The starting design is a nanobody of 124 residues, modelled against a mostly helical patch of a DUF6794 domain-containing protein from Monoglobus pectinilyticus.

Target sequence: MNLYSEIENIFPTLESLFSEKDLLKFKNTRIIDLYRYHFGLGTWIRNNLIYPKDSVLCDLFIENGIEQPDDMSSFIIKLFHYYVWNKI

Starting nanobody: QVQLVESGGGLVQAGGSLRLSCAASERTSSIFAMGWFRQAPGKEREFVAAIFWSDGRTDYADSVKGRFTISRDNNKNTISLQMNSLKPEDTAVYYCAALRVAATGPGEEEYKHWGQGTQVTVSS

Folding the sequences together gives this model.
Amino acid sequence: MNLYSEIENIFPTLESLFSEKDLLKFKNTRIIDLYRYHFGLGTWIRNNLIYPKDSVLCDLFIENGIEQPDDMSSFIIKLFHYYVWNKI
Amino acid sequence: QVQLVESGGGLVQAGGSLRLSCAASERTSSIFAMGWFRQAPGKEREFVAAIFWSDGRTDYADSVKGRFTISRDNNKNTISLQMNSLKPEDTAVYYCAALRVAATGPGEEEYKHWGQGTQVTVSS
């Protein structure tokens, strides 16, 4: 099971959490400012995708050398931001 | 679209209690937190209390700590504010508000959904 393919599988779910206006604001957020999404989206990711018992995604992050939940959610947010940009 | 419906406001004597309720129009995983703000005549709106959906964490303004309790109804997008030991300075319009997952901080400007407000009047 590949870490990147598992992250990509969650992008439709993450997208569904945003209104159209909020998604546009997220798309237009500079990479240096993405840390601000740690508050809402990052917390959601950790509580729903990382902290649950027996999380496959958490195990894949650990296998790939990313052991801190905050780093896991930050990684996902950056990839999600790239995905939103390329979806046009 | 989330719509917020407040209830429970009214007139109460100082030292009394009042319970406000707020229900969101839709059950959605996109609500991250709900809370209460208040605005007294001639003053800016101020934060009162919030509860976060994921872990149940609560935050309170210093002026209400120990007197007010925010709570969430399990499996519903409904919050309540139990207000005890009310003072005349608690007199205000109380607004329910919601944060969505897209929020980037706890500040008032991040709350995108607001109720119409309910009047609380505390007489001496």

Residues are numbered sequentially along each chain, without an antibody numbering scheme. Nothing here is measured in a laboratory: every structure and every effect on binding is computed.

All three of the nanobody's binding loops reach the target. From CDR1, S30 rests on the target's L17, and F32 on its F39, G40 and T43. From CDR2, F52 meets the target's F39, and S54 hydrogen-bonds to its N47. CDR3 lays the stretch from L99 to P106 across the target's L17, F18, D22, R36, Y37, F39, L41 and W44. Each step makes one mutation in the best design so far and is compared with that design.

## Step 1: S54I

Does S54I disrupt the binder's association with the target? Yes, the model predicts severe disruption. In CDR2, S54 lies against the target's N47 and hydrogen-bonds to it, whereas the isoleucine variant has no reliable bound pose. Isoleucine lacks a hydroxyl and brings a branched hydrocarbon up to a polar amide, which may explain the loss. The serine stays.

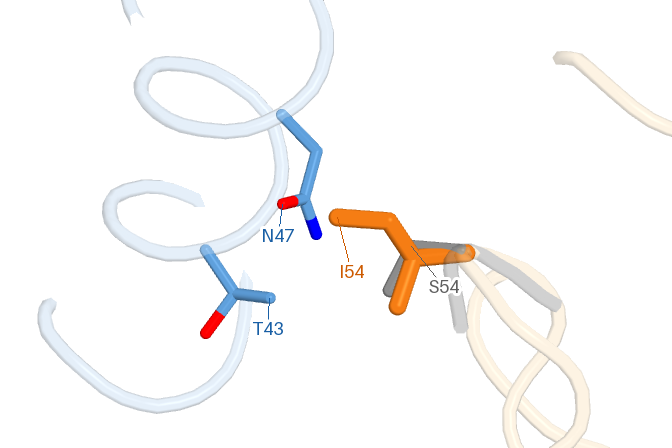
S54I, laid onto the earlier design's pose near the target's T43 and N47, with the old side chain gray, the new one orange and target residues blue. Each close-up shows one of several predicted models, with close polar atoms joined by dashes; only those that persist from model to model count as bonds in the text.

## Step 2: V101L

If we introduce V101L, should we expect the binder to improve? No, expect a steep decline. V101, in CDR3, nestles among the target's L17, L41 and W44, and its backbone hydrogen-bonds to that of L41. With leucine, the model cannot place the binder with confidence. Leucine is also hydrophobic, but it is longer and branches farther out, so it may push the two backbones apart. Valine is kept.

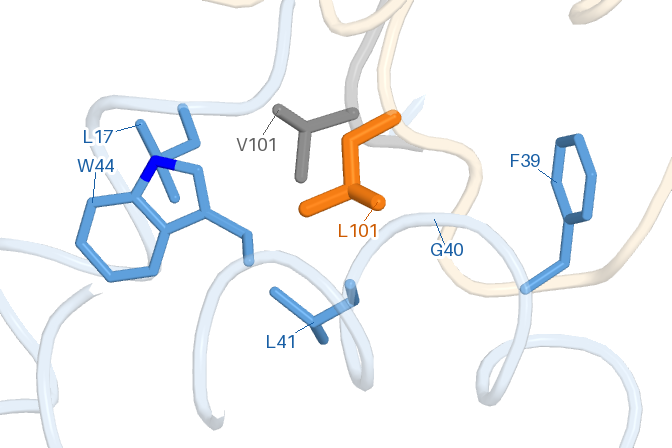
V101L, laid onto the earlier design's pose among the target's L17, F39, G40, L41 and W44.

## Step 3: P106F

What should we predict for target engagement after P106F? Probably much weaker engagement. P106 of CDR3 lies against the target's F39, and replacing it leaves no trustworthy pose. Two aromatic rings can pair well, but proline also restrains the backbone, and the loop may depend on that restraint. The mutation is dropped.

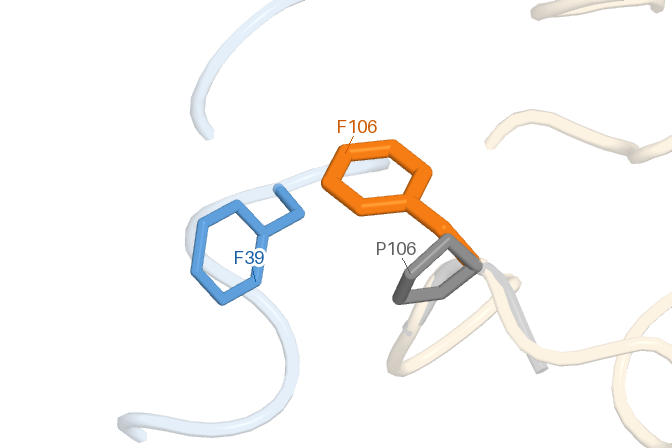
P106F beside the target's F39.

## Step 4: S29N

What consequence does S29N have for binding? Binding is predicted to become stronger. This CDR1 position only grazes the target's L17 and W44, whether it holds serine or asparagine, so the contacts do not explain the gain. S29N is carried forward.

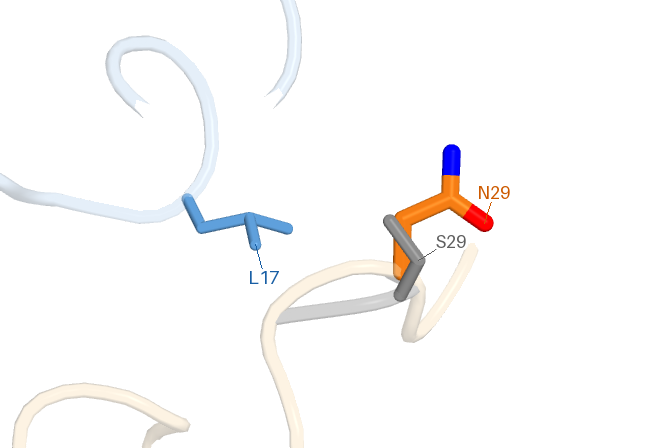
S29N near the target's L17.

## Step 5: S54I with N29 in place

Does S54I disrupt association now that the binder carries N29? Yes, the predicted disruption is again severe. The CDR2 serine still hydrogen-bonds to the target's N47, and isoleucine again leaves the pose uncertain. The change in CDR1 does not seem to make a bulky nonpolar group any more welcome here, and S54 remains.

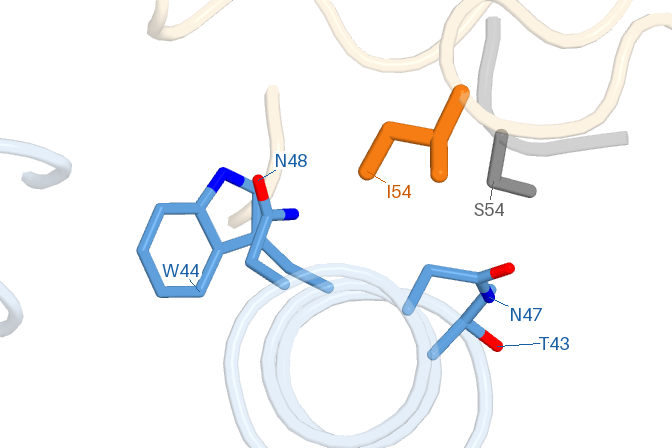
S54I near the target's T43, W44, N47 and N48.

## Step 6: A102L

Should we expect A102L to improve the binder? No, expect a large decline. The methyl group of A102, in CDR3, sits against the target's F18 and D22, while the leucine variant finds no convincing way to dock. There may be little room here, and extra hydrocarbon is a poor neighbor for a charged aspartate. Alanine is retained.

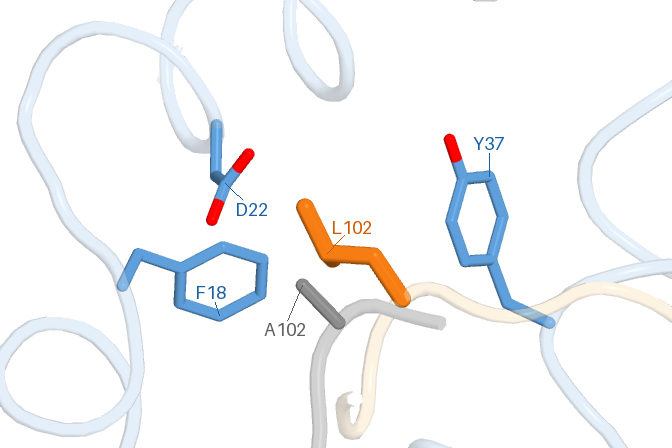
A102L with the target's F18, D22 and Y37.

## Step 7: T104F

How is T104F likely to affect target engagement? Engagement is predicted to be far weaker. T104 of CDR3 leans on the target's R36 and Y37, and with phenylalanine the model settles on no dependable pose. A ring can in principle stack against arginine or tyrosine, but this spot may be fitted to threonine's compact shape. The mutation is set aside.

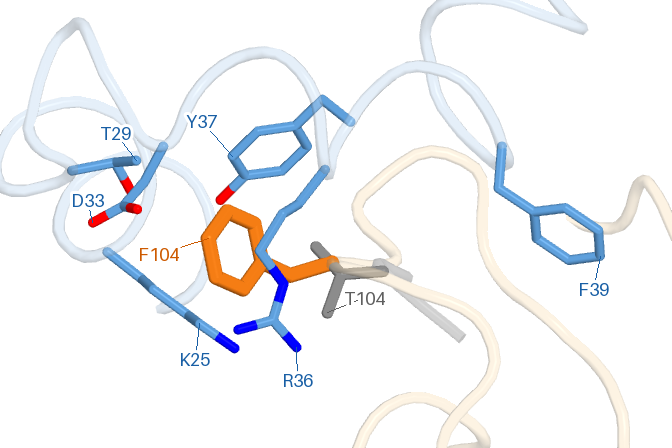
T104F amid the target's K25, T29, D33, R36, Y37 and F39.

## Step 8: P106V

What does P106V do to binding? Modelled binding becomes much weaker. Proline's contact with the target's F39 gives way to an uncertain pose. Valine is close to proline in size, so bulk alone cannot account for both substitutions at this CDR3 position. Both remove the ring that closes onto the backbone, which points to loop shape as the cause. P106 stays.

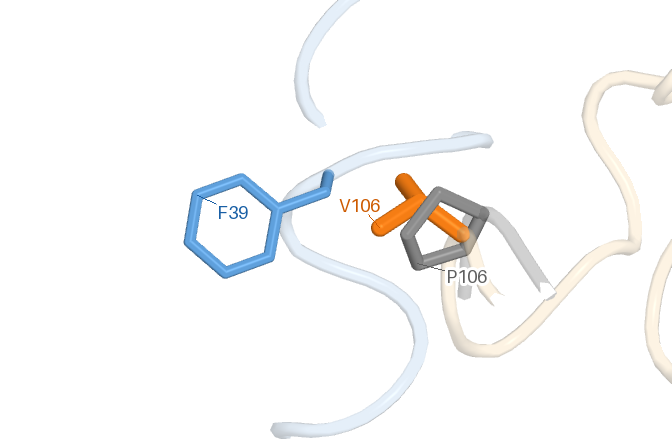
P106V next to the target's F39.

## Step 9: K112Q

Does K112Q disrupt the binder's association with the target? No, association is predicted to be promoted. K112, late in CDR3, has no lasting contact with the target, whereas Q112 hydrogen-bonds to the target's D22. Lysine might seem the natural partner for aspartate, but opposite charges do not guarantee a pairing. The shorter glutamine may simply hold its hydrogen-bond donor in a better place. K112Q joins S29N in the best design so far.

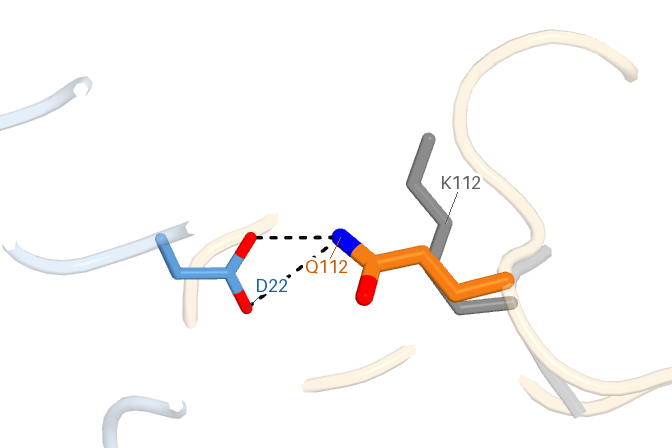
K112Q and the target's D22.

## Step 10: G105S

If we introduce G105S, is improvement to be expected? No, expect a sharp decline. Glycine and serine alike only brush the target's F39 from this CDR3 position, but elsewhere the binder's Q112 loses its hydrogen bond to the target's D22. Glycine allows backbone angles that other residues find costly, so a side chain here may reshape the loop and disturb a contact several residues away. Glycine is kept.

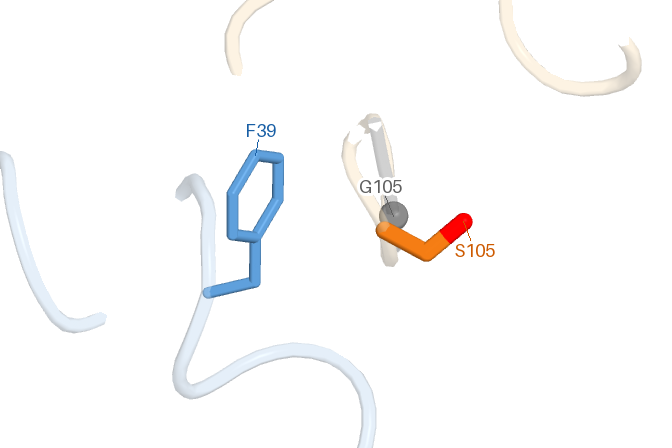
G105S near the target's F39.

## Step 11: T104W

What would we predict for engagement with T104W? Probably far weaker engagement. Threonine's contacts with the target's R36 and Y37 are replaced by no pose the model can support. Tryptophan offers a broader ring than phenylalanine and a hydrogen-bond donor too, yet neither aromatic appears to fit this part of CDR3. The design keeps T104.

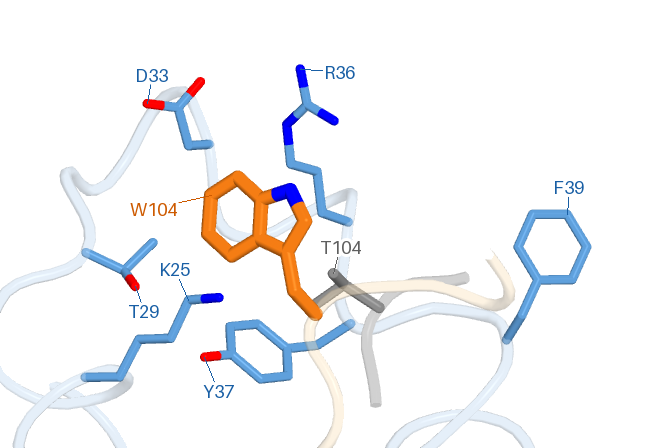
T104W among the target's K25, T29, D33, R36, Y37 and F39.

## Step 12: T104S

What consequence does T104S have for binding? Binding is computed to become much weaker. Serine keeps the hydroxyl and gives up only a methyl group, yet the binder no longer docks reliably. With larger and smaller residues both faring badly, the likely requirement is threonine's particular branched shape, which can fill the space by the target's R36 and Y37 and also restrain the loop. Threonine stays.

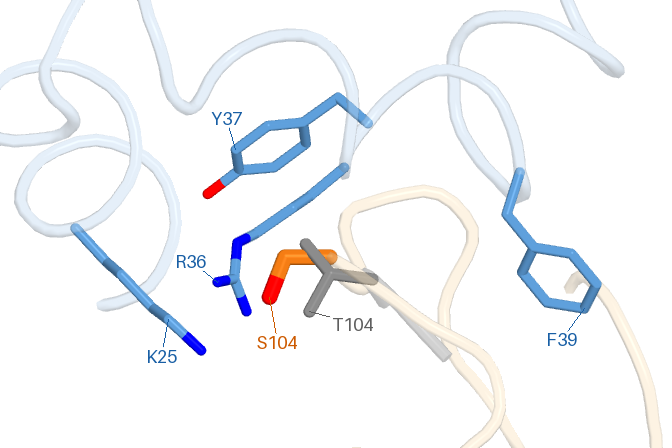
T104S with the target's K25, R36, Y37 and F39.

## Step 13: V101S

Does V101S disrupt association with the target? Yes, heavy disruption is predicted. Valine fills the hydrophobic niche formed by the target's L17, L41 and W44, while the serine variant has no credible pose. Serine could still make the backbone hydrogen bond to L41, but it is small and polar. Taken with V101L, this suggests that the niche selects for both shape and nonpolar character. V101 is retained.

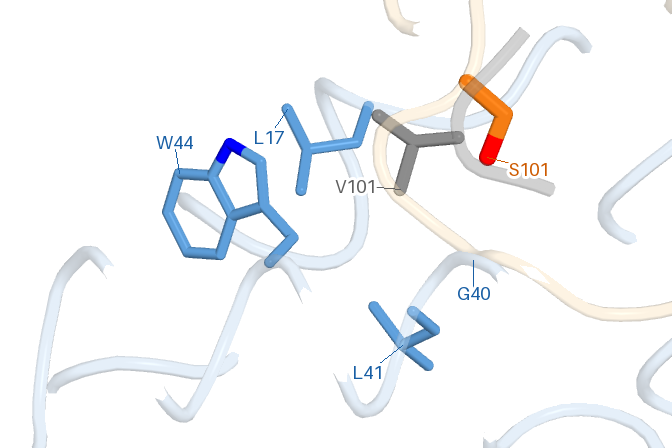
V101S, laid onto the earlier design's pose by the target's L17, G40, L41 and W44.

## Step 14: G105L

Should we expect a better binder from G105L? No, expect a marked decline. G105 is only in light contact with the target's F39, and leucine might seem able to reach that ring, but the binder's placement becomes uncertain. As with serine, the trouble may lie in putting any side chain at this point in CDR3. The mutation is discarded.

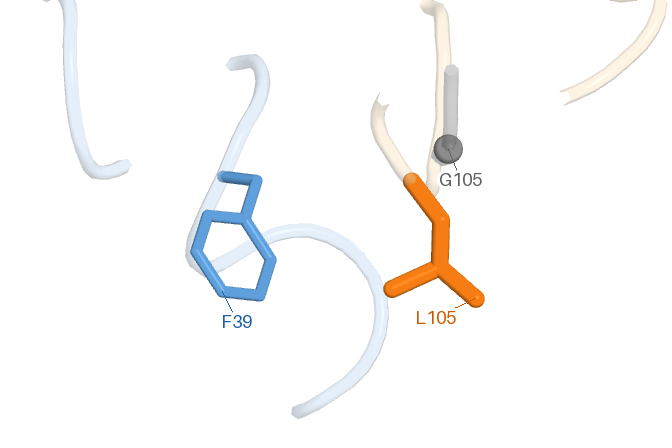
G105L beside the target's F39.

## Step 15: F32H

What is the likely consequence of F32H for target engagement? Probably stronger engagement. In CDR1, F32 lies against the target's F39, G40 and T43. H32 keeps those contacts and adds a hydrogen bond to the backbone of F39. Histidine is still a flat ring, but its nitrogens can pair with an exposed backbone group as phenylalanine cannot, which plausibly explains the gain. F32H is carried forward with S29N and K112Q.

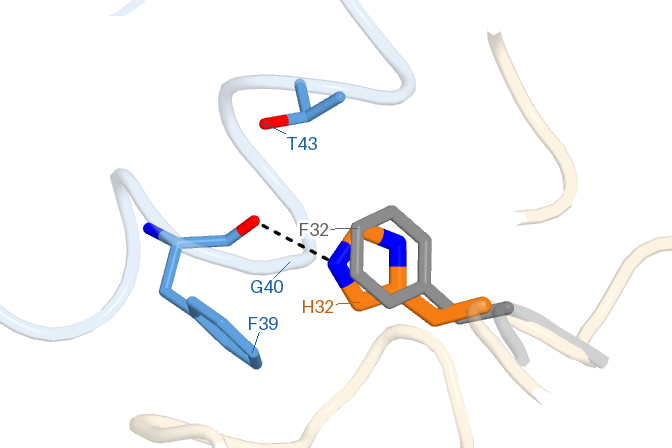
F32H against the target's F39, G40 and T43.

## Step 16: G105A

What does G105A mean for binding? Predicted binding becomes far weaker. Alanine adds just one methyl group where glycine skims the target's F39, and even that leaves no dependable pose. Small, polar and large replacements have all fared badly, supporting the inference that CDR3 needs glycine's backbone freedom or its lack of bulk. G105 remains.

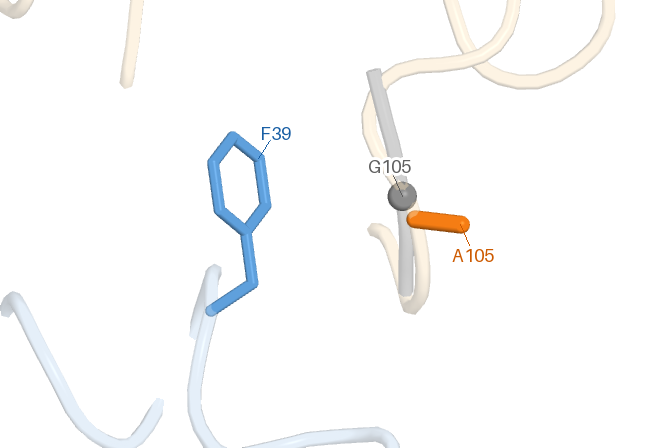
G105A near the target's F39.

## Step 17: V101S with H32 in place

Does V101S disrupt association once the binder carries H32? Yes, the model again predicts severe disruption. Valine still touches the target's L17, L41 and W44 and makes its backbone hydrogen bond, and with serine the pose is again unresolved. The added bond in CDR1 apparently cannot make up for emptying this hydrophobic niche. Valine stays.

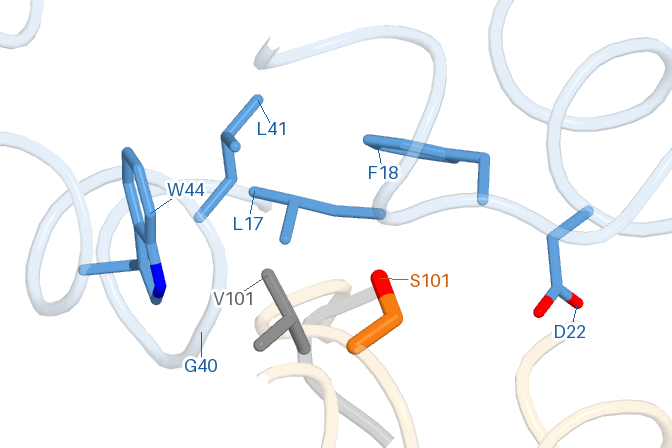
V101S, laid onto the earlier design's pose among the target's L17, F18, D22, G40, L41 and W44.

## What this target wants

The best design overall carries S29N, F32H and K112Q. It is predicted to bind far better than the start, though the model is only moderately confident of its interface.

Final nanobody: QVQLVESGGGLVQAGGSLRLSCAASERTNSIHAMGWFRQAPGKEREFVAAIFWSDGRTDYADSVKGRFTISRDNNKNTISLQMNSLKPEDTAVYYCAALRVAATGPGEEEYQHWGQGTQVTVSS

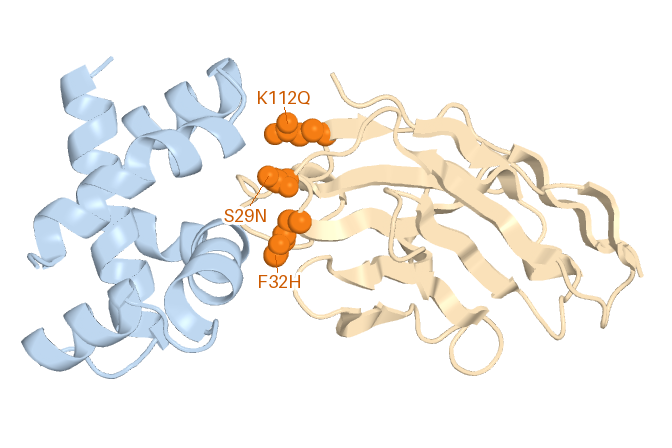
The whole final complex, with the target pale blue, the binder pale orange and the side chains that differ from the start as orange spheres.

In this complex the binder's R100 also forms a salt bridge with the target's D22, and S54 is no longer among the main contacts. Neither difference can be assigned to a particular mutation.

The predictions favor a binder that surrounds the target's F39, here with H32, F52, L99, A103 and P106, and that presents a closely fitted CDR3. In that loop they favor valine at 101 for the niche of the target's L17, L41 and W44, a small alanine at 102 against its F18 and D22, and threonine at 104 against its R36 and Y37. Glycine at 105 and proline at 106 probably maintain the loop's shape.

Around this core, the predictions favor well-placed polar groups: histidine at 32 for the backbone of the target's F39, and glutamine at 112 for its D22. Asparagine at 29 is preferred too, for reasons the contacts do not reveal. They disfavor adding hydrophobic bulk at binder positions 54, 101, 102 and 104, trimming 101 or 104 to serine, and replacing G105 or P106.